Q: What are the starting sequences?

A: The target, an ABC transporter ATPase from a Crocinitomicaceae bacterium: MESDQIIWQQDADLCAENWSAMSDDSRTWVYFANRALSHQEAQGFLEGLEGFLAGWEAHGKRLEASWRLCGNRLLFIAVNESNAPATGCSIDTSVAYLRKCTNGWENPVDWFDRQSNLYKVGEKWCEASNSDFWALRKSHRISDETEVVNVVHQKMESCRRKVVIPFAMSWHAEMW

The starting binder, a 74-residue minibinder: NDDDELIEWALEILQYLLEEYRFERRFNGGNSRREREARELMERVMERIQEKLRRNGVPPDPELEELFEEIRRQ

Folding the sequences together gives this model.
């Protein structure tokens, strides 16, 4: 029996209205769920996230925040710190929100699962641990052209880019 | 040049992995499976980066060397 788990929603790529206007020096966080959300789940999640971000503050000042959700699984949060920088307490609050916002769901989501690598075989998305991914590359099951999801994003500029890339452009290509 | 690109790549990856490890340690409790796996990945990738730099004759970079030391202190 194959798993019923949704790996990646191929054509889903949603963002807040202000995403494109966020400055390039915005502070960013990347969260990777342990499964992809359905389209209905993503709608509900994003409505909740919008509500949280609208009230998200540091030292009583509203944070200028934004989001992008790719494949209904890879979430970017960005803050333009020009007016109000995020603090440790405000970051803790956002993590606490993400940790519990889906607890009432039939299938809750864990947004802090970064150990999986997603790759495409034909029309099907697959998932592998880091060690299994290495084994797949060594056995030539993953080629330079295999599409993968890039989860390494340290700057806002990178968070704007296409996240599905050929393996040859991923950080794994330099390692394996 | 190619050395600078490799150094920038190494900094980006290792800073990402260090942040992942610190996140797991701070928010998922000490000695959790995720924390242990994040630590092991970070250490393995650091070793492979150091070997790749050595193979390519890349001279030591002060920022990258400081990051290596920070990772070892974890």
């Amino acid at each position: 029996m194959e798993s019923d788990q949704i790996i990646w929603q191929q054509d889903a790529d949603l963002c807040a209205e202000n995403w494109s206007a966020m400055s390039d020096d915005s502070r960013t966080w990347v969260y990777f769920a342990n499964r992809a959300l359905s389209h209905q789940e993503a709608q509900g999640f994003l409505e909740g996230l919008e509500g949280f971000l609208a009230g998200w503050e540091a030292h009583g000042k509203r944070l200028e925040a934004s989001w992008r959700l790719c494949g209904n699984r890879l979430l970017f949060i960005a803050v333009n710190e020009s007016n109000a920088p995020a603090t440790g307490c405000s970051i803790d609050t956002s993590v606490a929100y993400l940790r519990k916002c889906t607890n009432g769901w039939e299938n809750p989501v864990d947004w802090f699962d970064r150990q999986s690598n997603l790759y495409k075989v034909g029309e099907k998305w697959c998932e592998a641990s880091n060690s299994d991914f290495w084994a797949l590359r060594k056995s030539h099951r993953i080629s330079d052209e295999t599409e993968v999801v890039n989860v390494v994003h340290q700057k806002m500029e990178s968070c704007r880019r296409k996240v599905v890339i050929p393996f040859a452009m991923s950080w794994h290509a330099e390692m394996w | 040049n190619d050395d600078d690109e490799l150094i920038e790549w190494a900094l980006e990856i290792l800073q990402y992995l260090l942040e992942e490890y610190r996140f797991e340690r701070r928010f998922n409790g000490g000695n959790s499976r995720r924390e242990r796996e994040a630590r092991e990945l970070m250490e393995r990738v650091m070793e492979r980066i150091q070997e790749k730099l050595r193979r390519n004759g890349v001279p030591p970079d002060p920022e990258l060397e400081e990051l290596f030391e920070e990772i070892r202190r974890q």

Q: How does it sit?

A: Its first helix runs from target Trp171 and Met175 past Val152 and Arg114 to Asp92 and Val95. Its second reaches target Asp110 and residues 174 to 176. All structures and binding outcomes here are computed, not measured.

Q: Binder Lys52, in the second helix, forms a salt bridge with target Glu174. Does K52E tend to improve or spoil binding?

A: It tends to spoil predicted binding badly, so Lys52 stays. The mutant cannot be placed reliably, plausibly because attraction to Glu174 becomes repulsion.

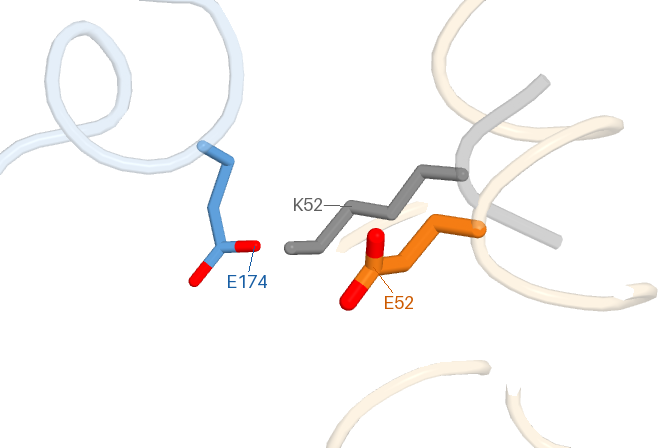
K52E beside Glu174, with the old side chain gray, the new one orange and the target's residues blue. Only one of the repeated predictions is pictured each time, with dashes for its possible hydrogen bonds; the text goes by what most predictions agree on, which may be fewer bonds.

Q: Glu24, in the binder's first helix, only grazes target Phe112. Is E24Q worth it?

A: Probably, yes. A large gain is predicted, and this mutant becomes the parent sequence. Gln24 hydrogen-bonds to the Phe112 backbone, likely helped by an amide that can donate a hydrogen, as glutamate cannot.

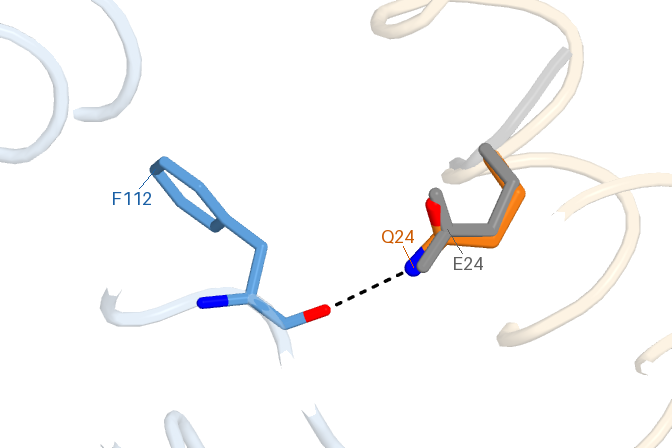
E24Q beside target Phe112.

Q: The binder's second-helix Arg34 pairs with target Asp110 and rests against Asp113. Does R34A weaken binding?

A: Yes, sharply in the prediction, so it is dropped. Alanine makes no lasting contact, presumably lacking the reach and charge this acidic loop suits.

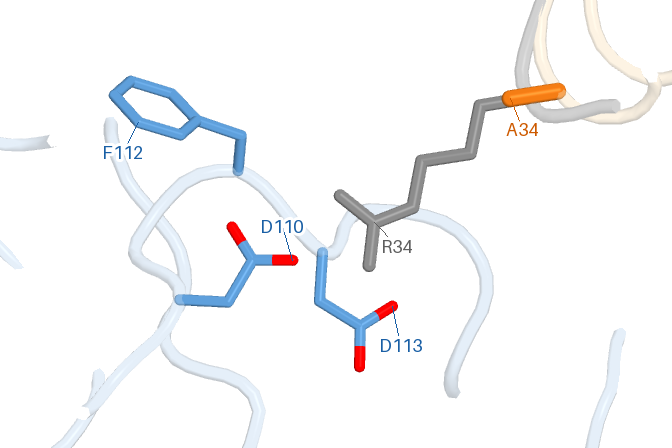
R34A with target Asp110, Phe112 and Asp113.

Q: Binder Glu20 pairs with target Arg114, while binder Arg48 lies against target Met175 and bonds to its backbone. Should I prioritize E20Y+R48Y?

A: No, set it aside; predicted binding falls steeply. No dependable arrangement emerges. Losing either polar contact, or fitting in either ring, could be responsible.

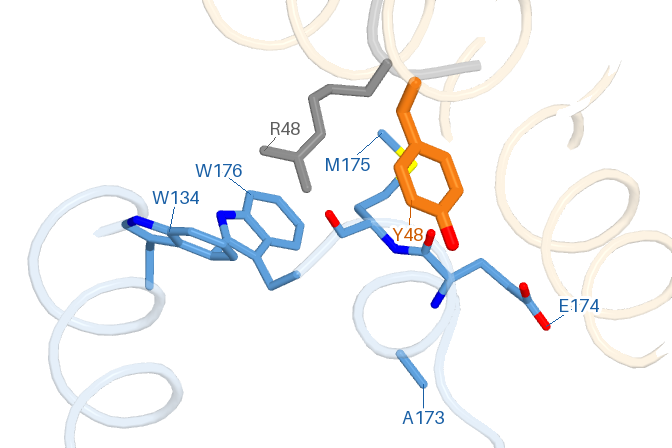
R48Y near target Glu174, Met175 and Trp176, with the mutant laid onto the earlier design's pose.

Q: Glu12, in the binder's first helix, leans on target Gln154. Would one expect E12K to bind less well than the parent sequence?

A: No, comparable binding is expected, and Glu12 stays. Lys12 bonds to Gln154 through its own backbone, which suggests that side-chain charge matters little here.

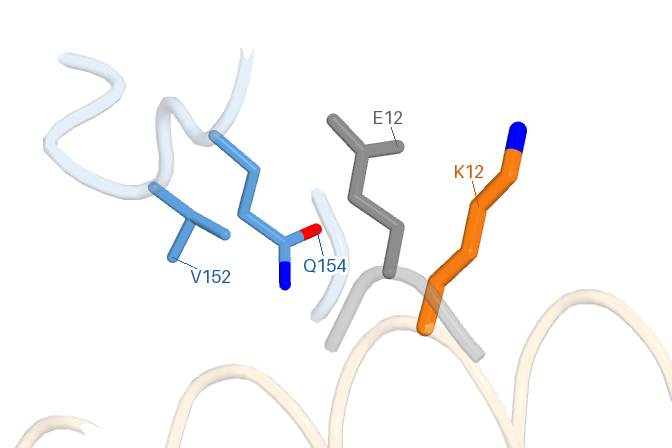
E12K with target Val152 and Gln154.

Q: The binder's first-helix Arg26 forms a salt bridge with target Asp92. Weaker or stronger with R26V?

A: Much weaker, as modelled, and it is not kept. Short, uncharged valine loses touch with the target, and binder Phe27 also leaves Asp92. The bridge probably steadies this end of the helix.

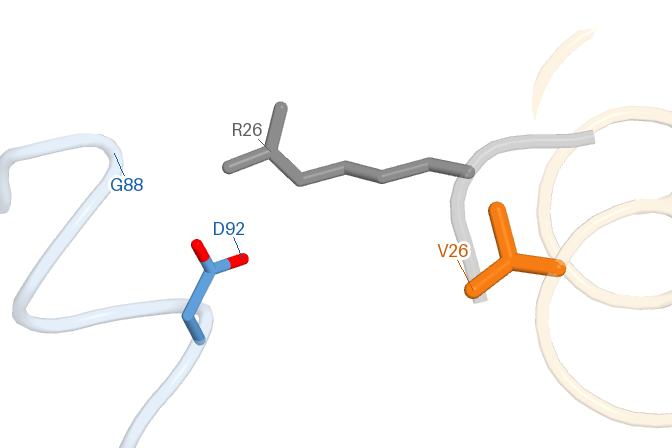
R26V with target Gly88 and Asp92.

Q: Glu8, early in the binder's first helix, just brushes target Lys155. Does E8Q tend to help or harm binding?

A: It seems to do neither in the prediction, so the parent sequence stands. Gln8 has no regular partner, and the position looks peripheral.

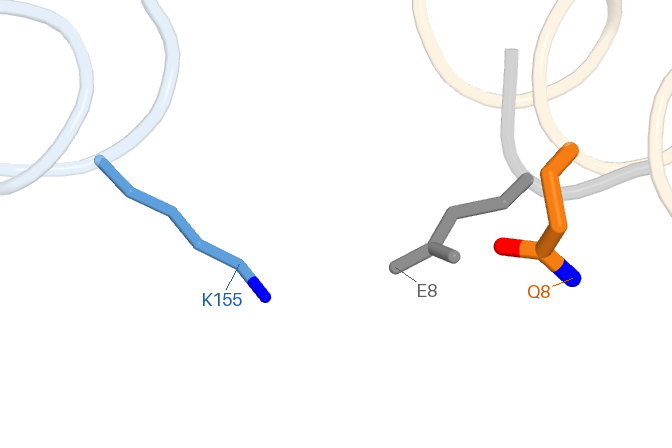
E8Q near target Lys155.

Q: Binder Asn28 now only skims target Arg99, and binder Arg44 hardly reaches target Trp134 and Trp176. Is N28F+R44H worth making?

A: Probably, yes. A gain is expected, and this is the new parent sequence. Phe28 settles against target Arg99 and Phe112, and His44 against Trp134. Either ring may help by filling out a loose contact, but their effects cannot be separated.

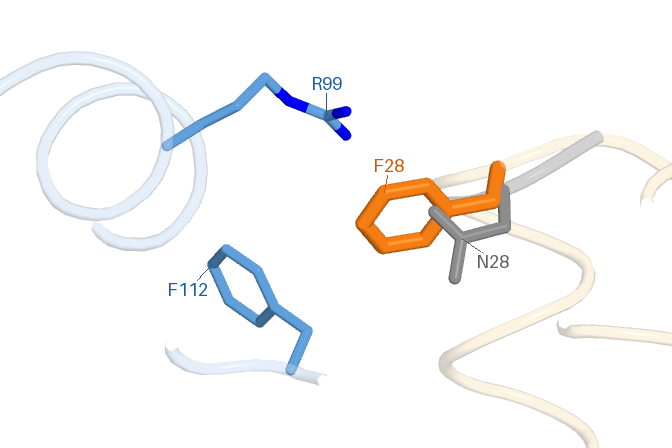
N28F with target Arg99 and Phe112.

Q: Binder Phe23 nestles among target Tyr31, Val95 and Phe112. Binder Glu20 still pairs with target Arg114, and binder Arg48 meets target Met175 and Trp176. Does E20D+F23L+R48F weaken binding?

A: Yes, a large loss is predicted, and none is kept. Asp20 preserves the salt bridge, but Leu23 holds only Val95, and Phe48 touches Met175 without the backbone hydrogen bond. Those losses are plausible causes, though no change is isolated.

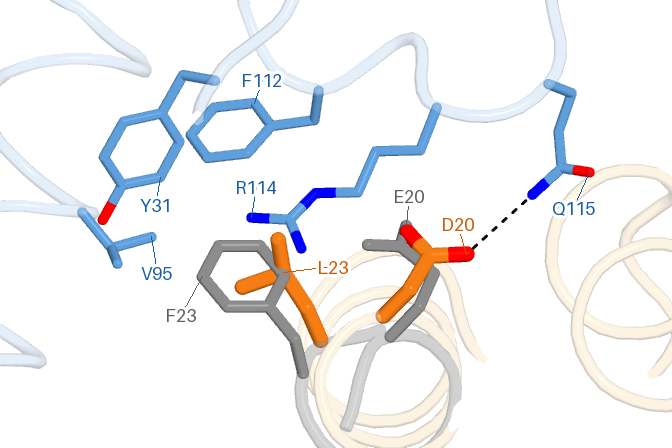
F23L and E20D with target Tyr31, Val95, Phe112 and Arg114.

Q: At that same hydrophobic patch, should I prioritize replacing binder Phe23 through F23R?

A: No; computed binding falls a long way, so Phe23 stays. Arg23 retains only target Tyr31. In this parent sequence, a flexible charged chain seems to cover the patch poorly.

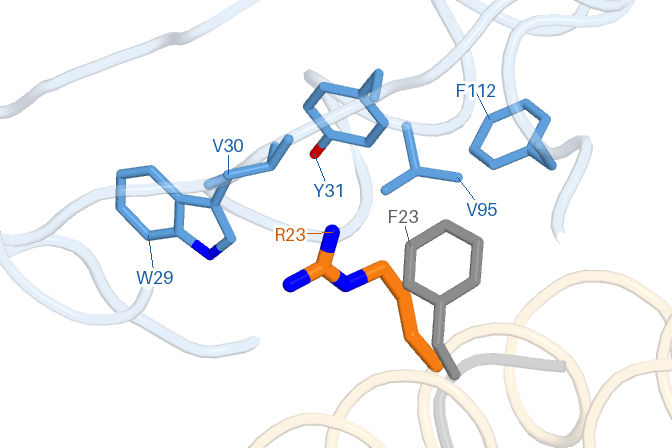
F23R with target Tyr31, Val95 and Phe112.

Q: Binder Leu17 has no regular partner, Arg26 pairs with target Asp92, and binder Phe27 meets target Asp92, Val95 and Arg99. Is L17F+R26K+F27Y expected to bind less well than the parent sequence?

A: No, better binding is predicted, and it becomes the parent sequence. Phe17 reaches target Val152 and Trp171, Lys26 keeps the bridge, and Tyr27 adds a hydrogen bond to Asp92. Binder Trp9 and Val45 lose Trp171. The added packing and bond may outweigh that, but no single change can be credited.

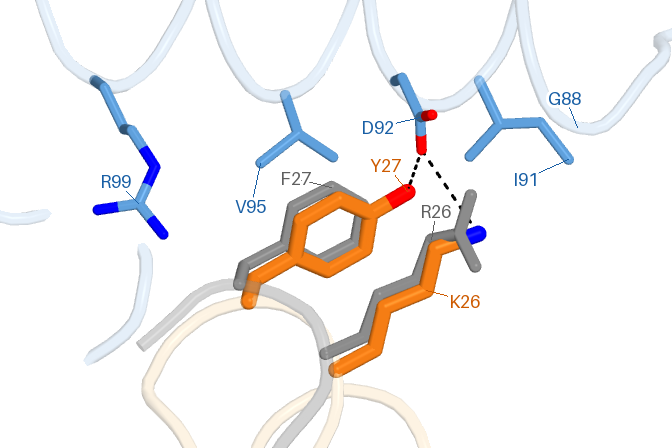
F27Y and R26K with target Asp92, Val95 and Arg99.

Q: The binder's second-helix Val45 rests on target Met175. Weaker or stronger with V45L?

A: Neither, by prediction, so Val45 stays. The longer leucine also reaches target Trp171 and Glu174, and binder Trp9 gains contacts, while binder His44 loses its bond to the Met175 backbone. These may offset each other.

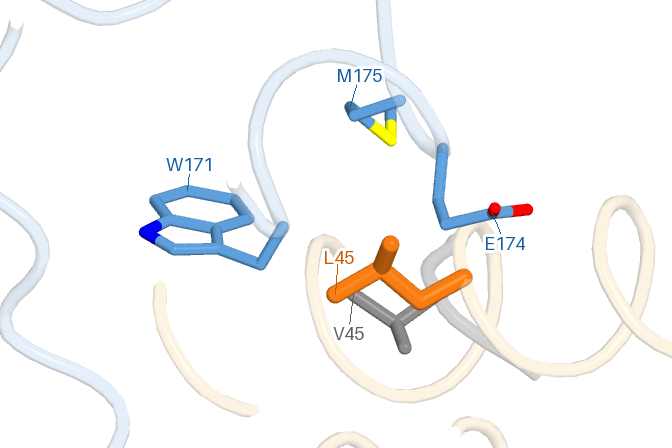
V45L with target Trp171, Glu174 and Met175.

Q: Binder Arg34 now engages target Asp110 and the Phe112 backbone. Does R34A tend to improve or spoil binding in this parent sequence?

A: It tends to spoil predicted binding, though less severely than before, and is dropped. Alanine loses both interactions; the contacts added since may cushion the loss.

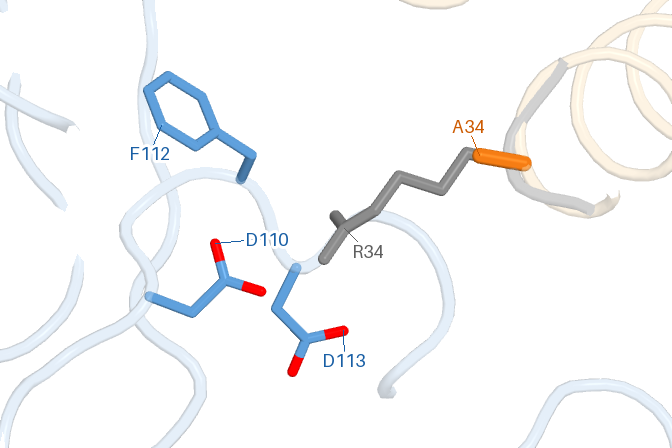
R34A near target Asp110, Phe112 and Asp113.

Q: Is F23R+R34A+E69D worth it? Binder Phe23 and Arg34 hold the same partners, and Glu69, in the third helix, has no lasting target contact.

A: Probably not; binding is predicted to fall, so the parent sequence stands. Arg23 touches target Tyr31 and Phe112 and bonds to the Val30 backbone, but sits near the like-charged Arg114. Ala34 and Asp69 engage nothing. R34A alone gives a similar decline and may account for it.

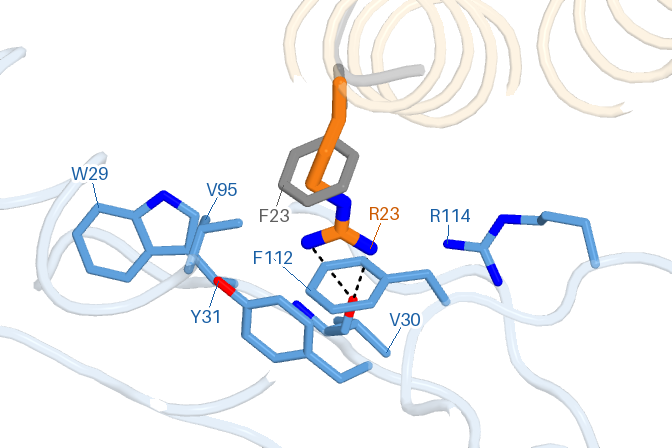
F23R with target Val30, Tyr31, Phe112 and Arg114.

Q: Binder Gln24 now only brushes target Phe112 and Arg114, while binder Arg34 holds target Asp110. Does Q24T+R34A weaken binding?

A: Yes, it is predicted to, and it is not adopted. Thr24 grazes Arg114, and Ala34 has no partner. Again, the missing arginine could be explanation enough.

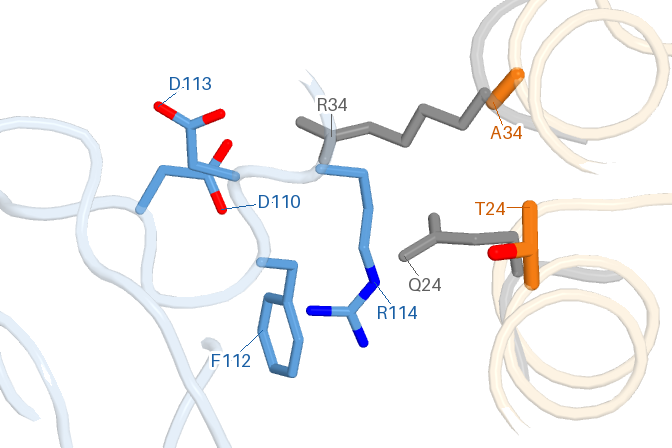
R34A and Q24T with target Asp110, Phe112 and Arg114.

Q: With binder Phe23 on its hydrophobic patch, Gln24 skimming target Phe112 and Val45 on target Met175, should I prioritize F23R+Q24T+V45L?

A: No particular reason; predicted binding is about unchanged, and the parent sequence stays. Arg23 lies against target Tyr31 and hydrogen-bonds to it, Thr24 sits free, and Leu45 spans target Trp171, Glu174 and Met175. Contacts elsewhere may compensate, but they do not clearly explain why F23R is tolerated here.

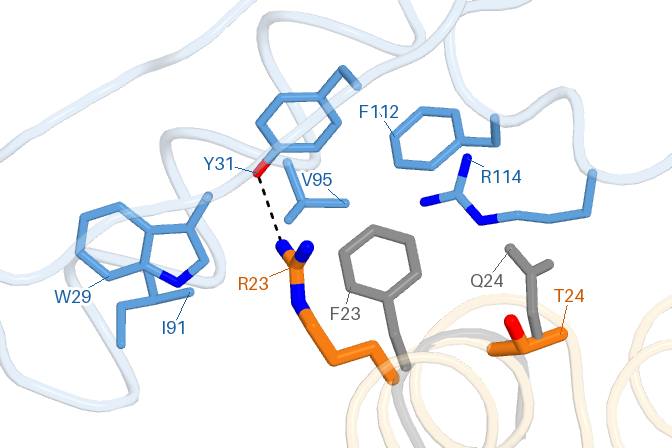
F23R and Q24T with target Tyr31, Val95, Phe112 and Arg114.

Q: Which design is best overall?

A: The one carrying L17F+E24Q+R26K+F27Y+N28F+R44H, with a confidently modelled interface and far better predicted binding than the start: NDDDELIEWALEILQYFLEEYRFQRKYFGGNSRREREARELMEHVMERIQEKLRRNGVPPDPELEELFEEIRRQ

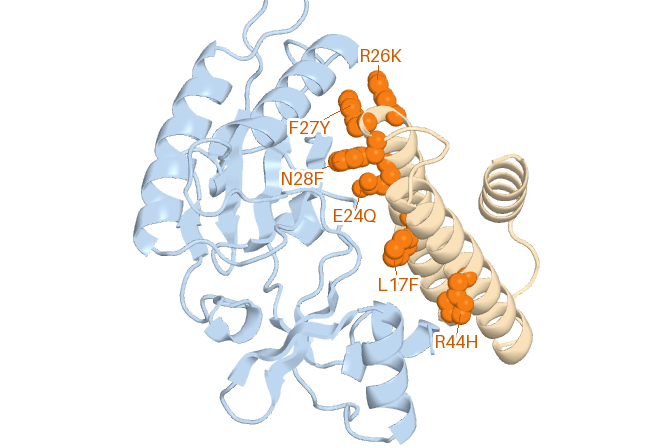
The whole final complex, with the target pale blue, the binder pale orange and side chains that differ from the start as orange spheres.

Q: What does this target want from a binder?

A: The predictions favor positive side chains at binder positions 26, 34 and 52, facing target Asp92, Asp110 and Glu174. They favor glutamine over glutamate at 24, although its hydrogen bond later fades. Phe23 suits the target's Tyr31, Val95 and Phe112 patch, with arginine matching it only in one combination.

Rings at binder positions 17, 27, 28 and 44 are favored as parts of groups, with Phe17 on target Val152 and Trp171, Tyr27 on Asp92 and Val95, Phe28 on Arg99 and Phe112, and His44 by Met175. Keeping binder Glu20 for target Arg114 and binder Arg48 for the Met175 backbone looks prudent, though neither is changed alone. Binder positions 8, 12 and 45 accept the replacements tried.

The predictions chiefly argue against reversing the charge at 52, or putting short, uncharged side chains at 26 or 34.